The target is the REDY-like protein HapK, from Pseudomonadota.

Target sequence: MRQKIIVLFNLKKNVTVEDYEKWARTVDMPTVRSLKSVNNFDILRCTGMLMSEDAPPYQYIEIIDVNDMEQFGADVSSPKIQEVAKQFGDIAEAPLFILTEILEN

Starting binder sequence: SGGYQVFVLLMLKFRAKQMKMNLDEQIRYLEELIEAVKNAKVISEDEDGNPVLLMEFEGFEFEFTEDDAEEILELLERILERLKKKRAQ

In silico complex, binder last:
């Protein structure tokens, strides 16, 4: 069963877009994409609301495509992932983590 | 915070196993995890003198401060109480 973990967040006030996106491209993406349990990892920059001029409720969305959740649980327990997760904790303001399954026909 | 991110990782591990466990097993898992956090050993201090703890759980080691541990426990206890309430229904 394919599963996707959706992460929704805004940057903490002390974190610039430039600094976050540099860290994301050089640390977060390579690290998460290297996990055997991860098929793909996308970070989406939210650019607007379709139906209003209001800012999007979240600046960023992550999509983690996981092929084996049990292996993923083991993979994220590594010291490297713990380090990257702590760095993310300094960057993201109260991120939401949503577990999903793909609807299949 | 550092405690919240450790909680996220621990919850990812729990959720990965949750669908293979019945409600009583889920409750026992969280109780064992909470006990492991409480029994984490001091291994050093941070620059502010706050104890740094090491917890072993399911063959993995997790490092967090004593302040982090308080946050982790608070969050885990909330999840546990929701499961116990579900069992009582």
């Amino acid at each position: 069963m394919r599963q996707k973990i959706i992460v929704l967040f805004n940057l903490k006030k002390n974190v610039t877009v430039e600094d976050y996106e540099k860290w994301a491209r050089t640390v977060d993406m390579p690290t998460v994409r290297s996990l055997k349990s991860v098929n793909n990892f996308d970070i989406l920059r939210c650019t607007g609301m379709l139906m209003s001029e209001d800012a999007p409720p979240y600046q960023y969305i992550e999509i983690i495509d996981v092929n084996d959740m049990e292996q993923f649980g083991a993979d994220v327990s590594s010291p490297k992932i713990q380090e990257v997760a702590k760095q993310f904790g300094d960057i993201a303001e109260a991120p939401l983590f949503i577990l999903t399954e793909i609807l299949e026909n | 915070s550092g405690g919240y991110q450790v909680f996220v990782l621990l919850m990812l591990k729990f959720r990965a196993k949750q669908m293979k466990m019945n409600l009583d097993e889920q409750i026992r898992y969280l109780e064992e995890l909470i006990e492991a956090v409480k029994n984490a050993k001091v291994i050093s201090e941070d620059e502010d003198g706050n104890p740094v703890l090491l917890m072993e759980f399911e063959g993995f080691e997790f490092e967090f401060t004593e302040d982090d541990a308080e946050e982790i426990l608070e969050l885990l206890e909330r999840i546990l109480e929701r499961l116990k309430k579900k069992r009582a229904q």

All structures and binding effects described here are computed predictions, not experimental findings.

## L12→E

When you put L12→E into the binder, predicted affinity for the target falls sharply. In the starting design, L12 lies on the first helix, against the target's F72 and V76. With glutamate there, the binder cannot be placed reliably, probably because a carboxylate would have to shed water to sit among nonpolar side chains. The starting design remains the incumbent, the best design so far.

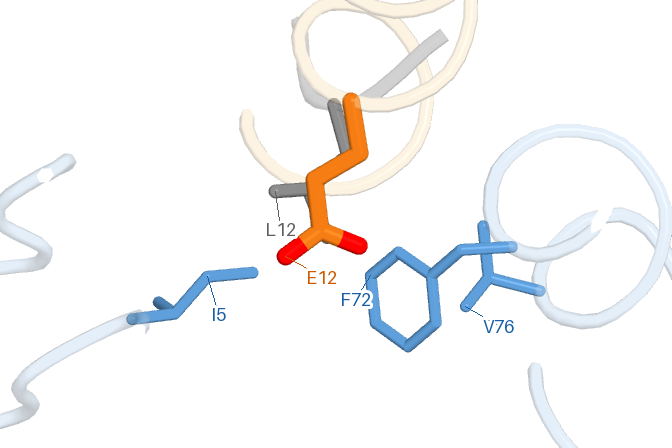
L12→E beside the target's I5, F72 and V76, with the old side chain gray, the new one orange and target residues blue. These views use one predicted model apiece and draw its polar contacts as dashes; some don't hold up in repeat predictions, and the text doesn't count them.

## V6→A

In this model, V6→A appears to leave the binder worse at binding the target. V6, on the first helix, only grazes the target's K86, and alanine makes no lasting contact. Hydrogen bonds from binder K13 to target S77 and from the binder's E63 backbone to target K86 also disappear, suggesting that valine's bulk helps seat the surrounding interface. The incumbent stands.

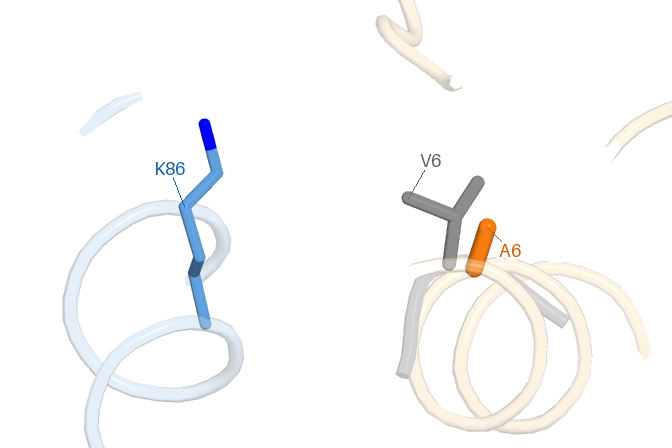
V6→A beside the target's K86.

## F62→L

F62→L is predicted to leave the binder holding the target less tightly. F62, on the binder's third strand, rests against the target's S77 and Q82, whereas leucine reaches only Q82. Binder F60 also loses target A74, and the binder's E63 backbone releases target K86. A new hydrogen bond from binder K13 to the target's G73 backbone does not compensate. The broad ring seems to steady the strand, and it stays.

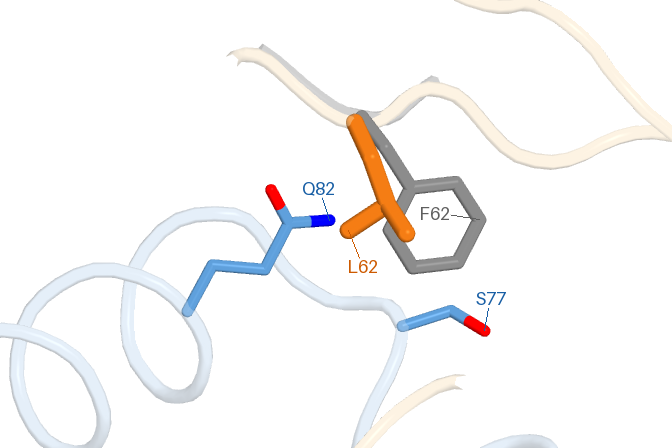
F62→L with the target's S77 and Q82.

## L9→E

For the L9→E variant, predicted binding deteriorates severely. L9 extends from the binder's first helix to the target's V76, Q82 and A85, while the variant has no dependable bound arrangement. The likely cause is a charge forced into a largely nonpolar patch, and leucine is retained.

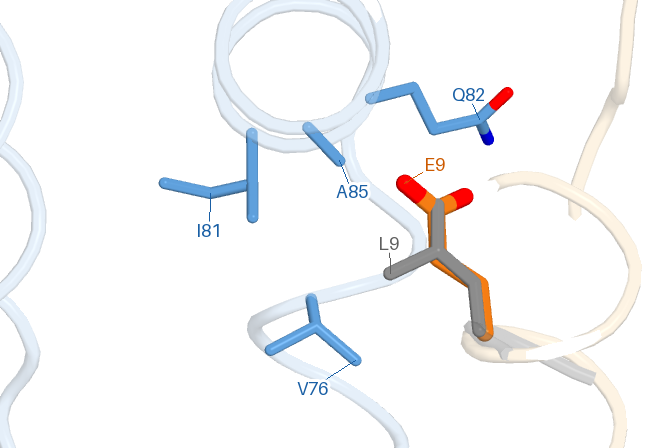
L9→E among the target's V76, I81, Q82 and A85.

## N50→D

When you put N50→D into the binder's second strand, computed affinity roughly holds. Neither asparagine nor aspartate keeps in contact with the target, so the added charge presumably lies too far away to matter. The incumbent is unchanged.

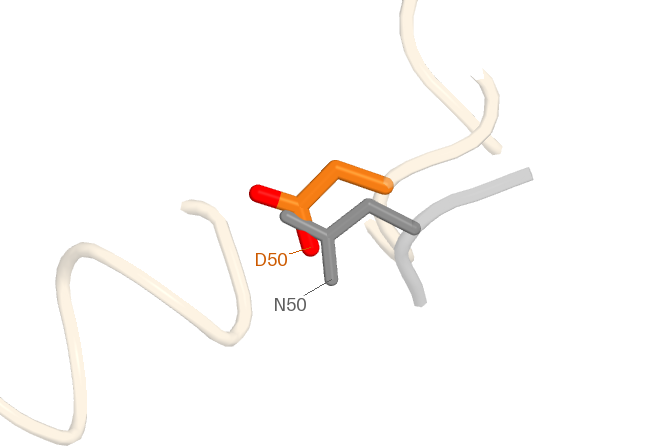
N50→D, with no target residue close enough to be drawn.

## V6→H

In this model, V6→H appears to make the binder far worse at binding. Valine's light touch on the target's K86 gives way to a complex that cannot be modelled with confidence. The flat, polar imidazole may fit poorly where an aliphatic group sat, though no contacts are available to confirm this. Valine stays.

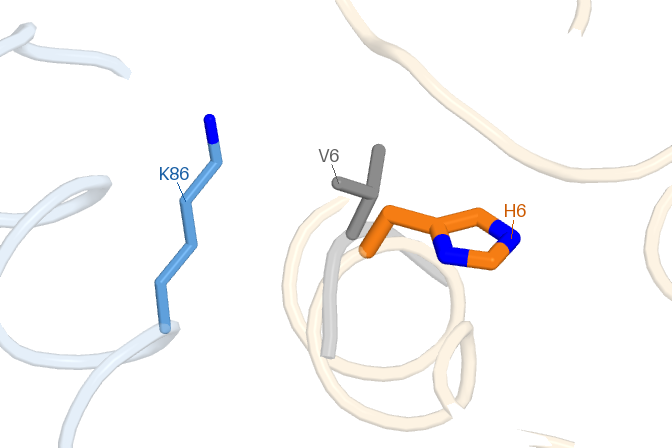
V6→H near the target's K86.

## E63→F

E63→F is expected to leave the binder attached about as tightly as before. This third-strand residue hydrogen-bonds to the target's K86 through its backbone. Phenylalanine preserves that bond and adds a backbone bond to target Q82. Main-chain bonding plausibly explains why so different a side chain matters so little. The mutation is not adopted.

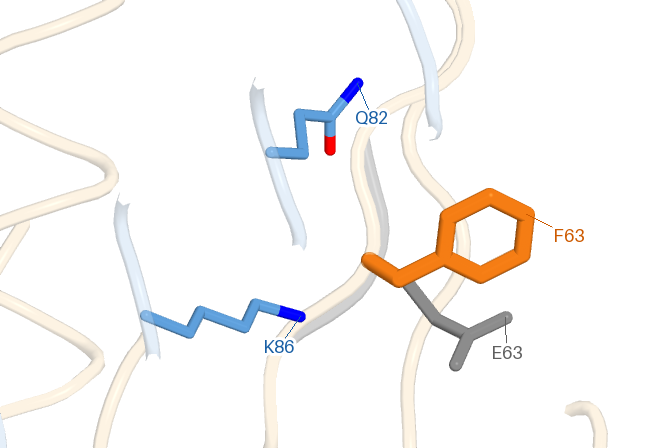
E63→F with the target's Q82 and K86.

## K17→H

For the K17→H variant, modelled binding persists essentially unchanged. On the first helix, lysine only brushes the target's E70, and histidine lies more fully against it. Binder M19 also meets target M1, but binder K13 loses its hydrogen bond to target S77. These changes may cancel or may each be minor, and the incumbent stands.

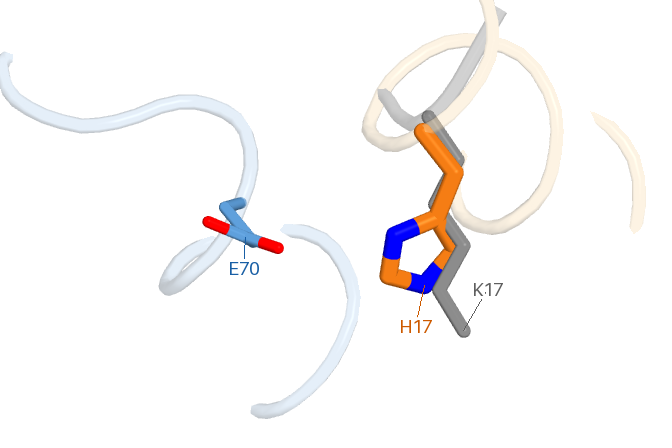
K17→H beside the target's E70.

## E63→Q

When you put E63→Q into the binder, predicted affinity stays about level. Glutamine removes the charge but keeps the backbone hydrogen bond to the target's K86, again suggesting that the acidic group contributes little. The bond from binder K13 to target S77 lapses without evident cost. The incumbent keeps glutamate.

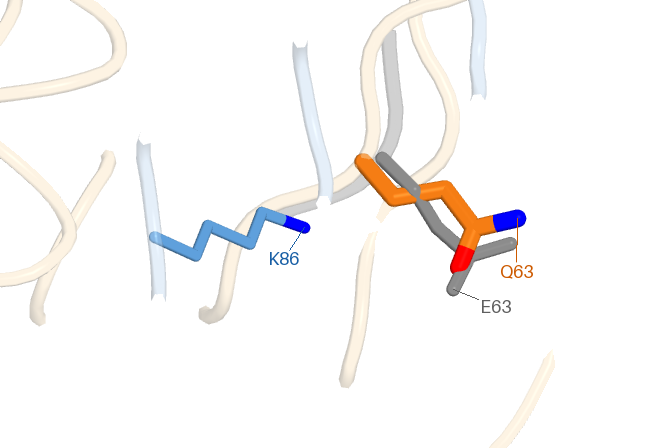
E63→Q beside the target's K86.

## R15→L

In this model, R15→L appears to leave the binder no better or worse at binding. Arginine on the first helix lies against the target's L99; leucine keeps that contact and adds target M69, while binder A16 gains target E70. In exchange, binder Y4 loses its hydrogen bond to the target's P95 backbone, and binder K13 parts from target G73 and S77. The trade seems even and is not carried forward.

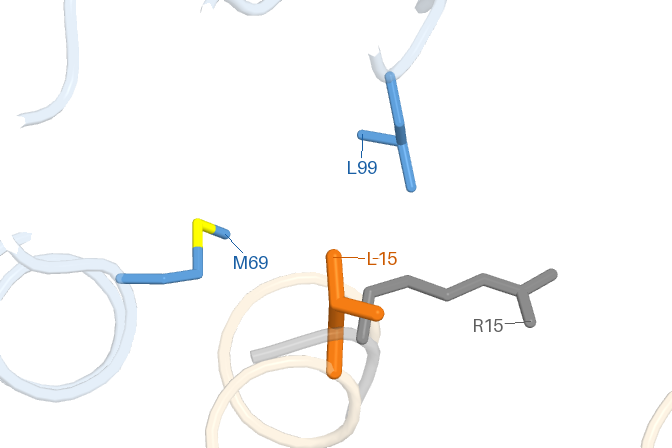
R15→L with the target's M69 and L99.

## G2→A

G2→A is predicted to leave the binder holding the target more tightly. Glycine, at the start of the first helix, has no persistent target contact, whereas alanine's methyl group meets the target's K86. Alanine also favors a helix more than glycine does. Together these effects may outweigh the loss of hydrogen bonds from binder Y4 to the target's P95 backbone and from binder K13 to target S77. This variant becomes the incumbent.

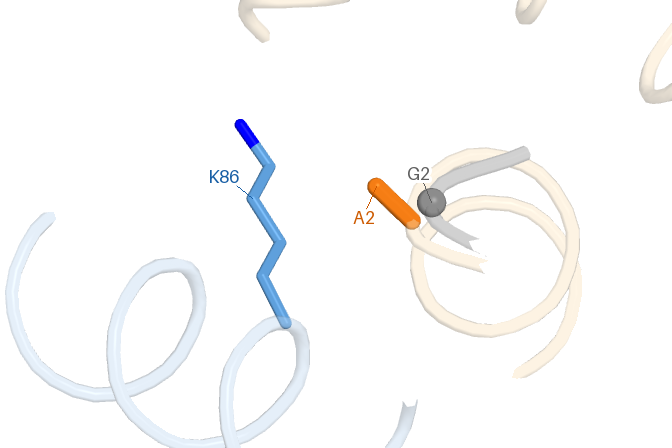
G2→A beside the target's K86.

## A16→L

For the A16→L variant, predicted binding deteriorates greatly. Both residues touch the target's M69 from the first helix, and binder K13 even regains its hydrogen bond to target S77, so the contacts do not explain the loss. One possibility is that the helix passes too close to the target to accommodate leucine. Alanine is retained.

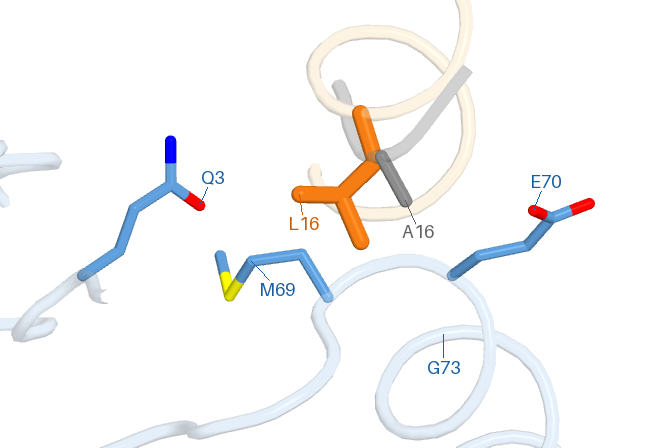
A16→L among the target's Q3, M69, E70 and G73.

## A2→F

When you put A2→F into the binder, computed affinity falls. Like alanine, phenylalanine leans on the target's K86, but the binder's E63 backbone loses its hydrogen bond to that lysine. The bond from binder K13 to target S77 returns without making up the difference. A ring may disturb K86 where a methyl group fits, and the incumbent keeps alanine.

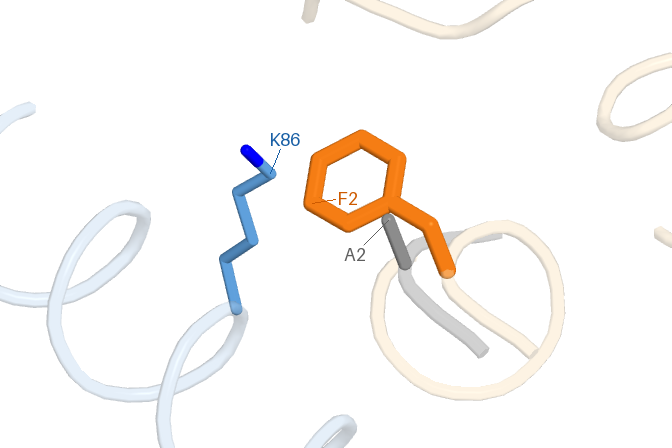
A2→F beside the target's K86.

## V6→L

In this model, V6→L appears to leave binding much as it was. Leucine settles against the target's Q82 and K86, where valine only skims K86, yet the added contact brings no clear gain. Taken with alanine and histidine, this suggests that the position prefers an aliphatic side chain at least as large as valine. The incumbent stands.

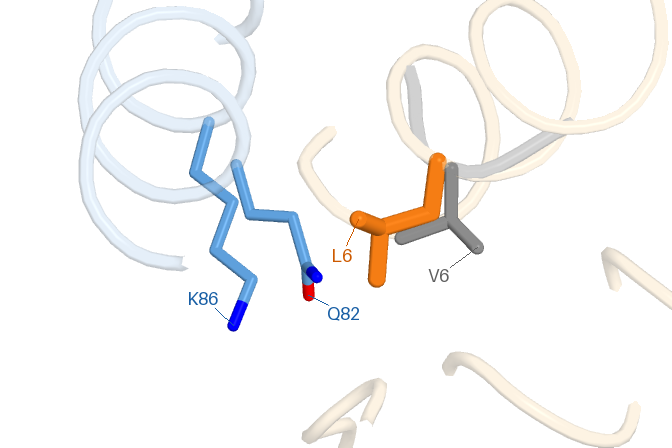
V6→L with the target's Q82 and K86.

## L12→I

L12→I is expected to leave the binder gripping the target more tightly. Isoleucine keeps leucine's contacts with the target's F72 and V76, and binder K13 recovers its hydrogen bond to target S77. That bond also returns in poorer variants, so a better fit of the β-branched side chain is the likelier explanation. Unlike glutamate, isoleucine changes the shape while keeping the patch nonpolar. It joins G2→A in the new incumbent.

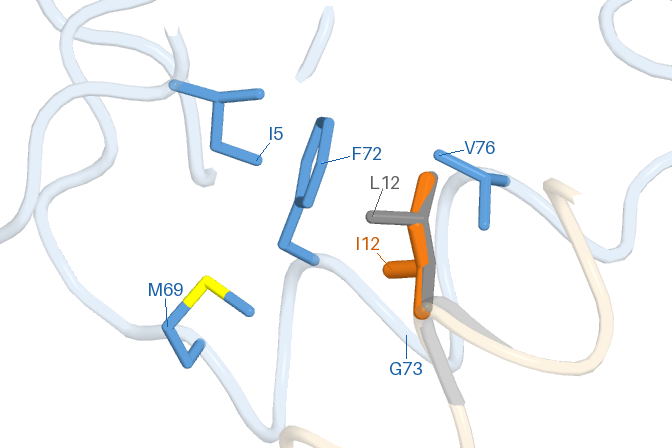
L12→I among the target's I5, M69, F72, G73 and V76.

## V8→F

For the V8→F variant, modelled binding deteriorates sharply. Valine on the first helix rests against the target's F97, and so does phenylalanine, leaving no explanation in the contacts alone. The ring may simply be too large for the space, despite its aromatic neighbor. Valine is kept.

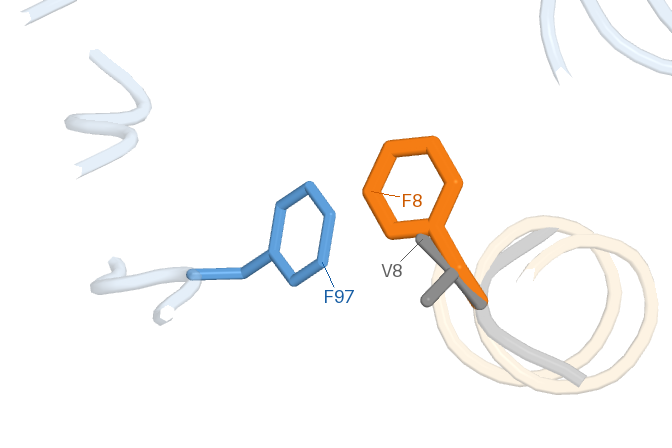
V8→F beside the target's F97.

## Q5→M

When you put Q5→M into the binder, predicted affinity rises. Glutamine on the first helix contacts the target's A85 and G89. Methionine keeps A85, gives up G89 and reaches the target's F88 and F97. Its flexible thioether chain probably suits these aromatic rings better than a polar amide does. The mutation is carried into the incumbent.

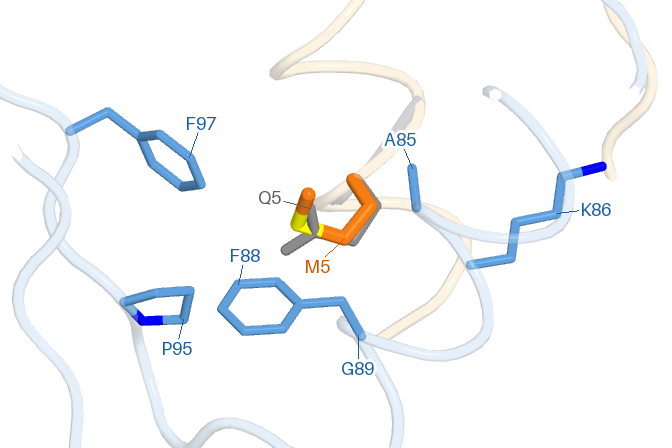
Q5→M among the target's A85, K86, F88, G89, P95 and F97.

## S1→P

In this model, S1→P appears to leave the binder worse at binding the target. The binder's N-terminal serine forms a backbone-to-backbone hydrogen bond with the target's G89, while proline makes no sustained contact. Its ring may restrict the geometry that this bond needs. Serine stays.

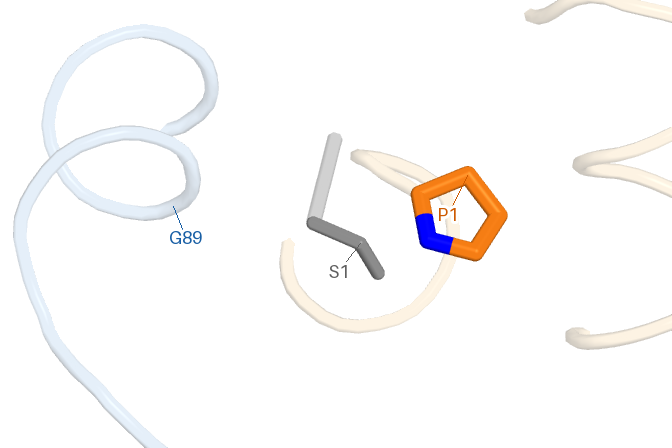
S1→P near the target's G89.

## The final design

The best design overall carries G2→A, Q5→M and L12→I. It is predicted to bind far better than the starting design, and its interface is modelled with confidence.

Final binder sequence: SAGYMVFVLLMIKFRAKQMKMNLDEQIRYLEELIEAVKNAKVISEDEDGNPVLLMEFEGFEFEFTEDDAEEILELLERILERLKKKRAQ

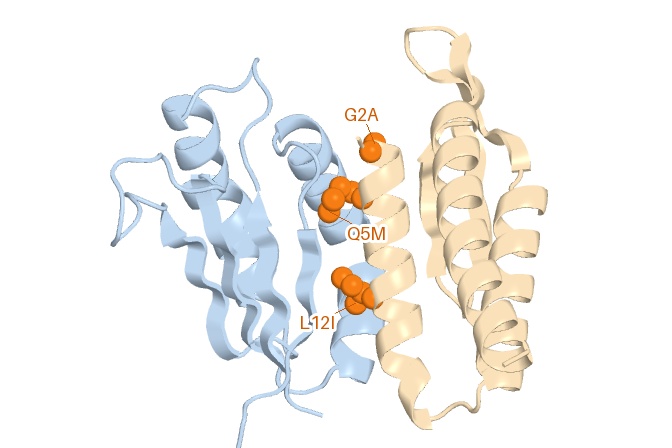
The final complex, with the target pale blue, the binder pale orange and side chains that differ from the start as orange spheres.

## What HapK wants from a binder

The predictions favor a helix with a closely fitted nonpolar face. Methionine at binder position 5 meets the target's A85, F88 and F97, leucine at 9 meets its V76, Q82 and A85, and isoleucine at 12 meets its F72 and V76. Around these, compact side chains are preferred: alanine at 2 against target K86, valine at 8 against target F97, and alanine at 16 against target M69. Position 6 accepts valine or leucine.

Beside the helix, the predictions favor phenylalanine at binder position 62, on a strand whose backbone hydrogen-bonds to the target's Q82 and K86. Binder positions 15, 17, 50 and 63 tolerate the substitutions tried, and the bond from binder K13 to target S77 is a poor guide to predicted affinity. The changes to avoid in the binder are negative charge at 9 or 12, added bulk at 8 or 16, a large ring at 2, alanine or histidine at 6, leucine at 62, and proline at the N-terminus.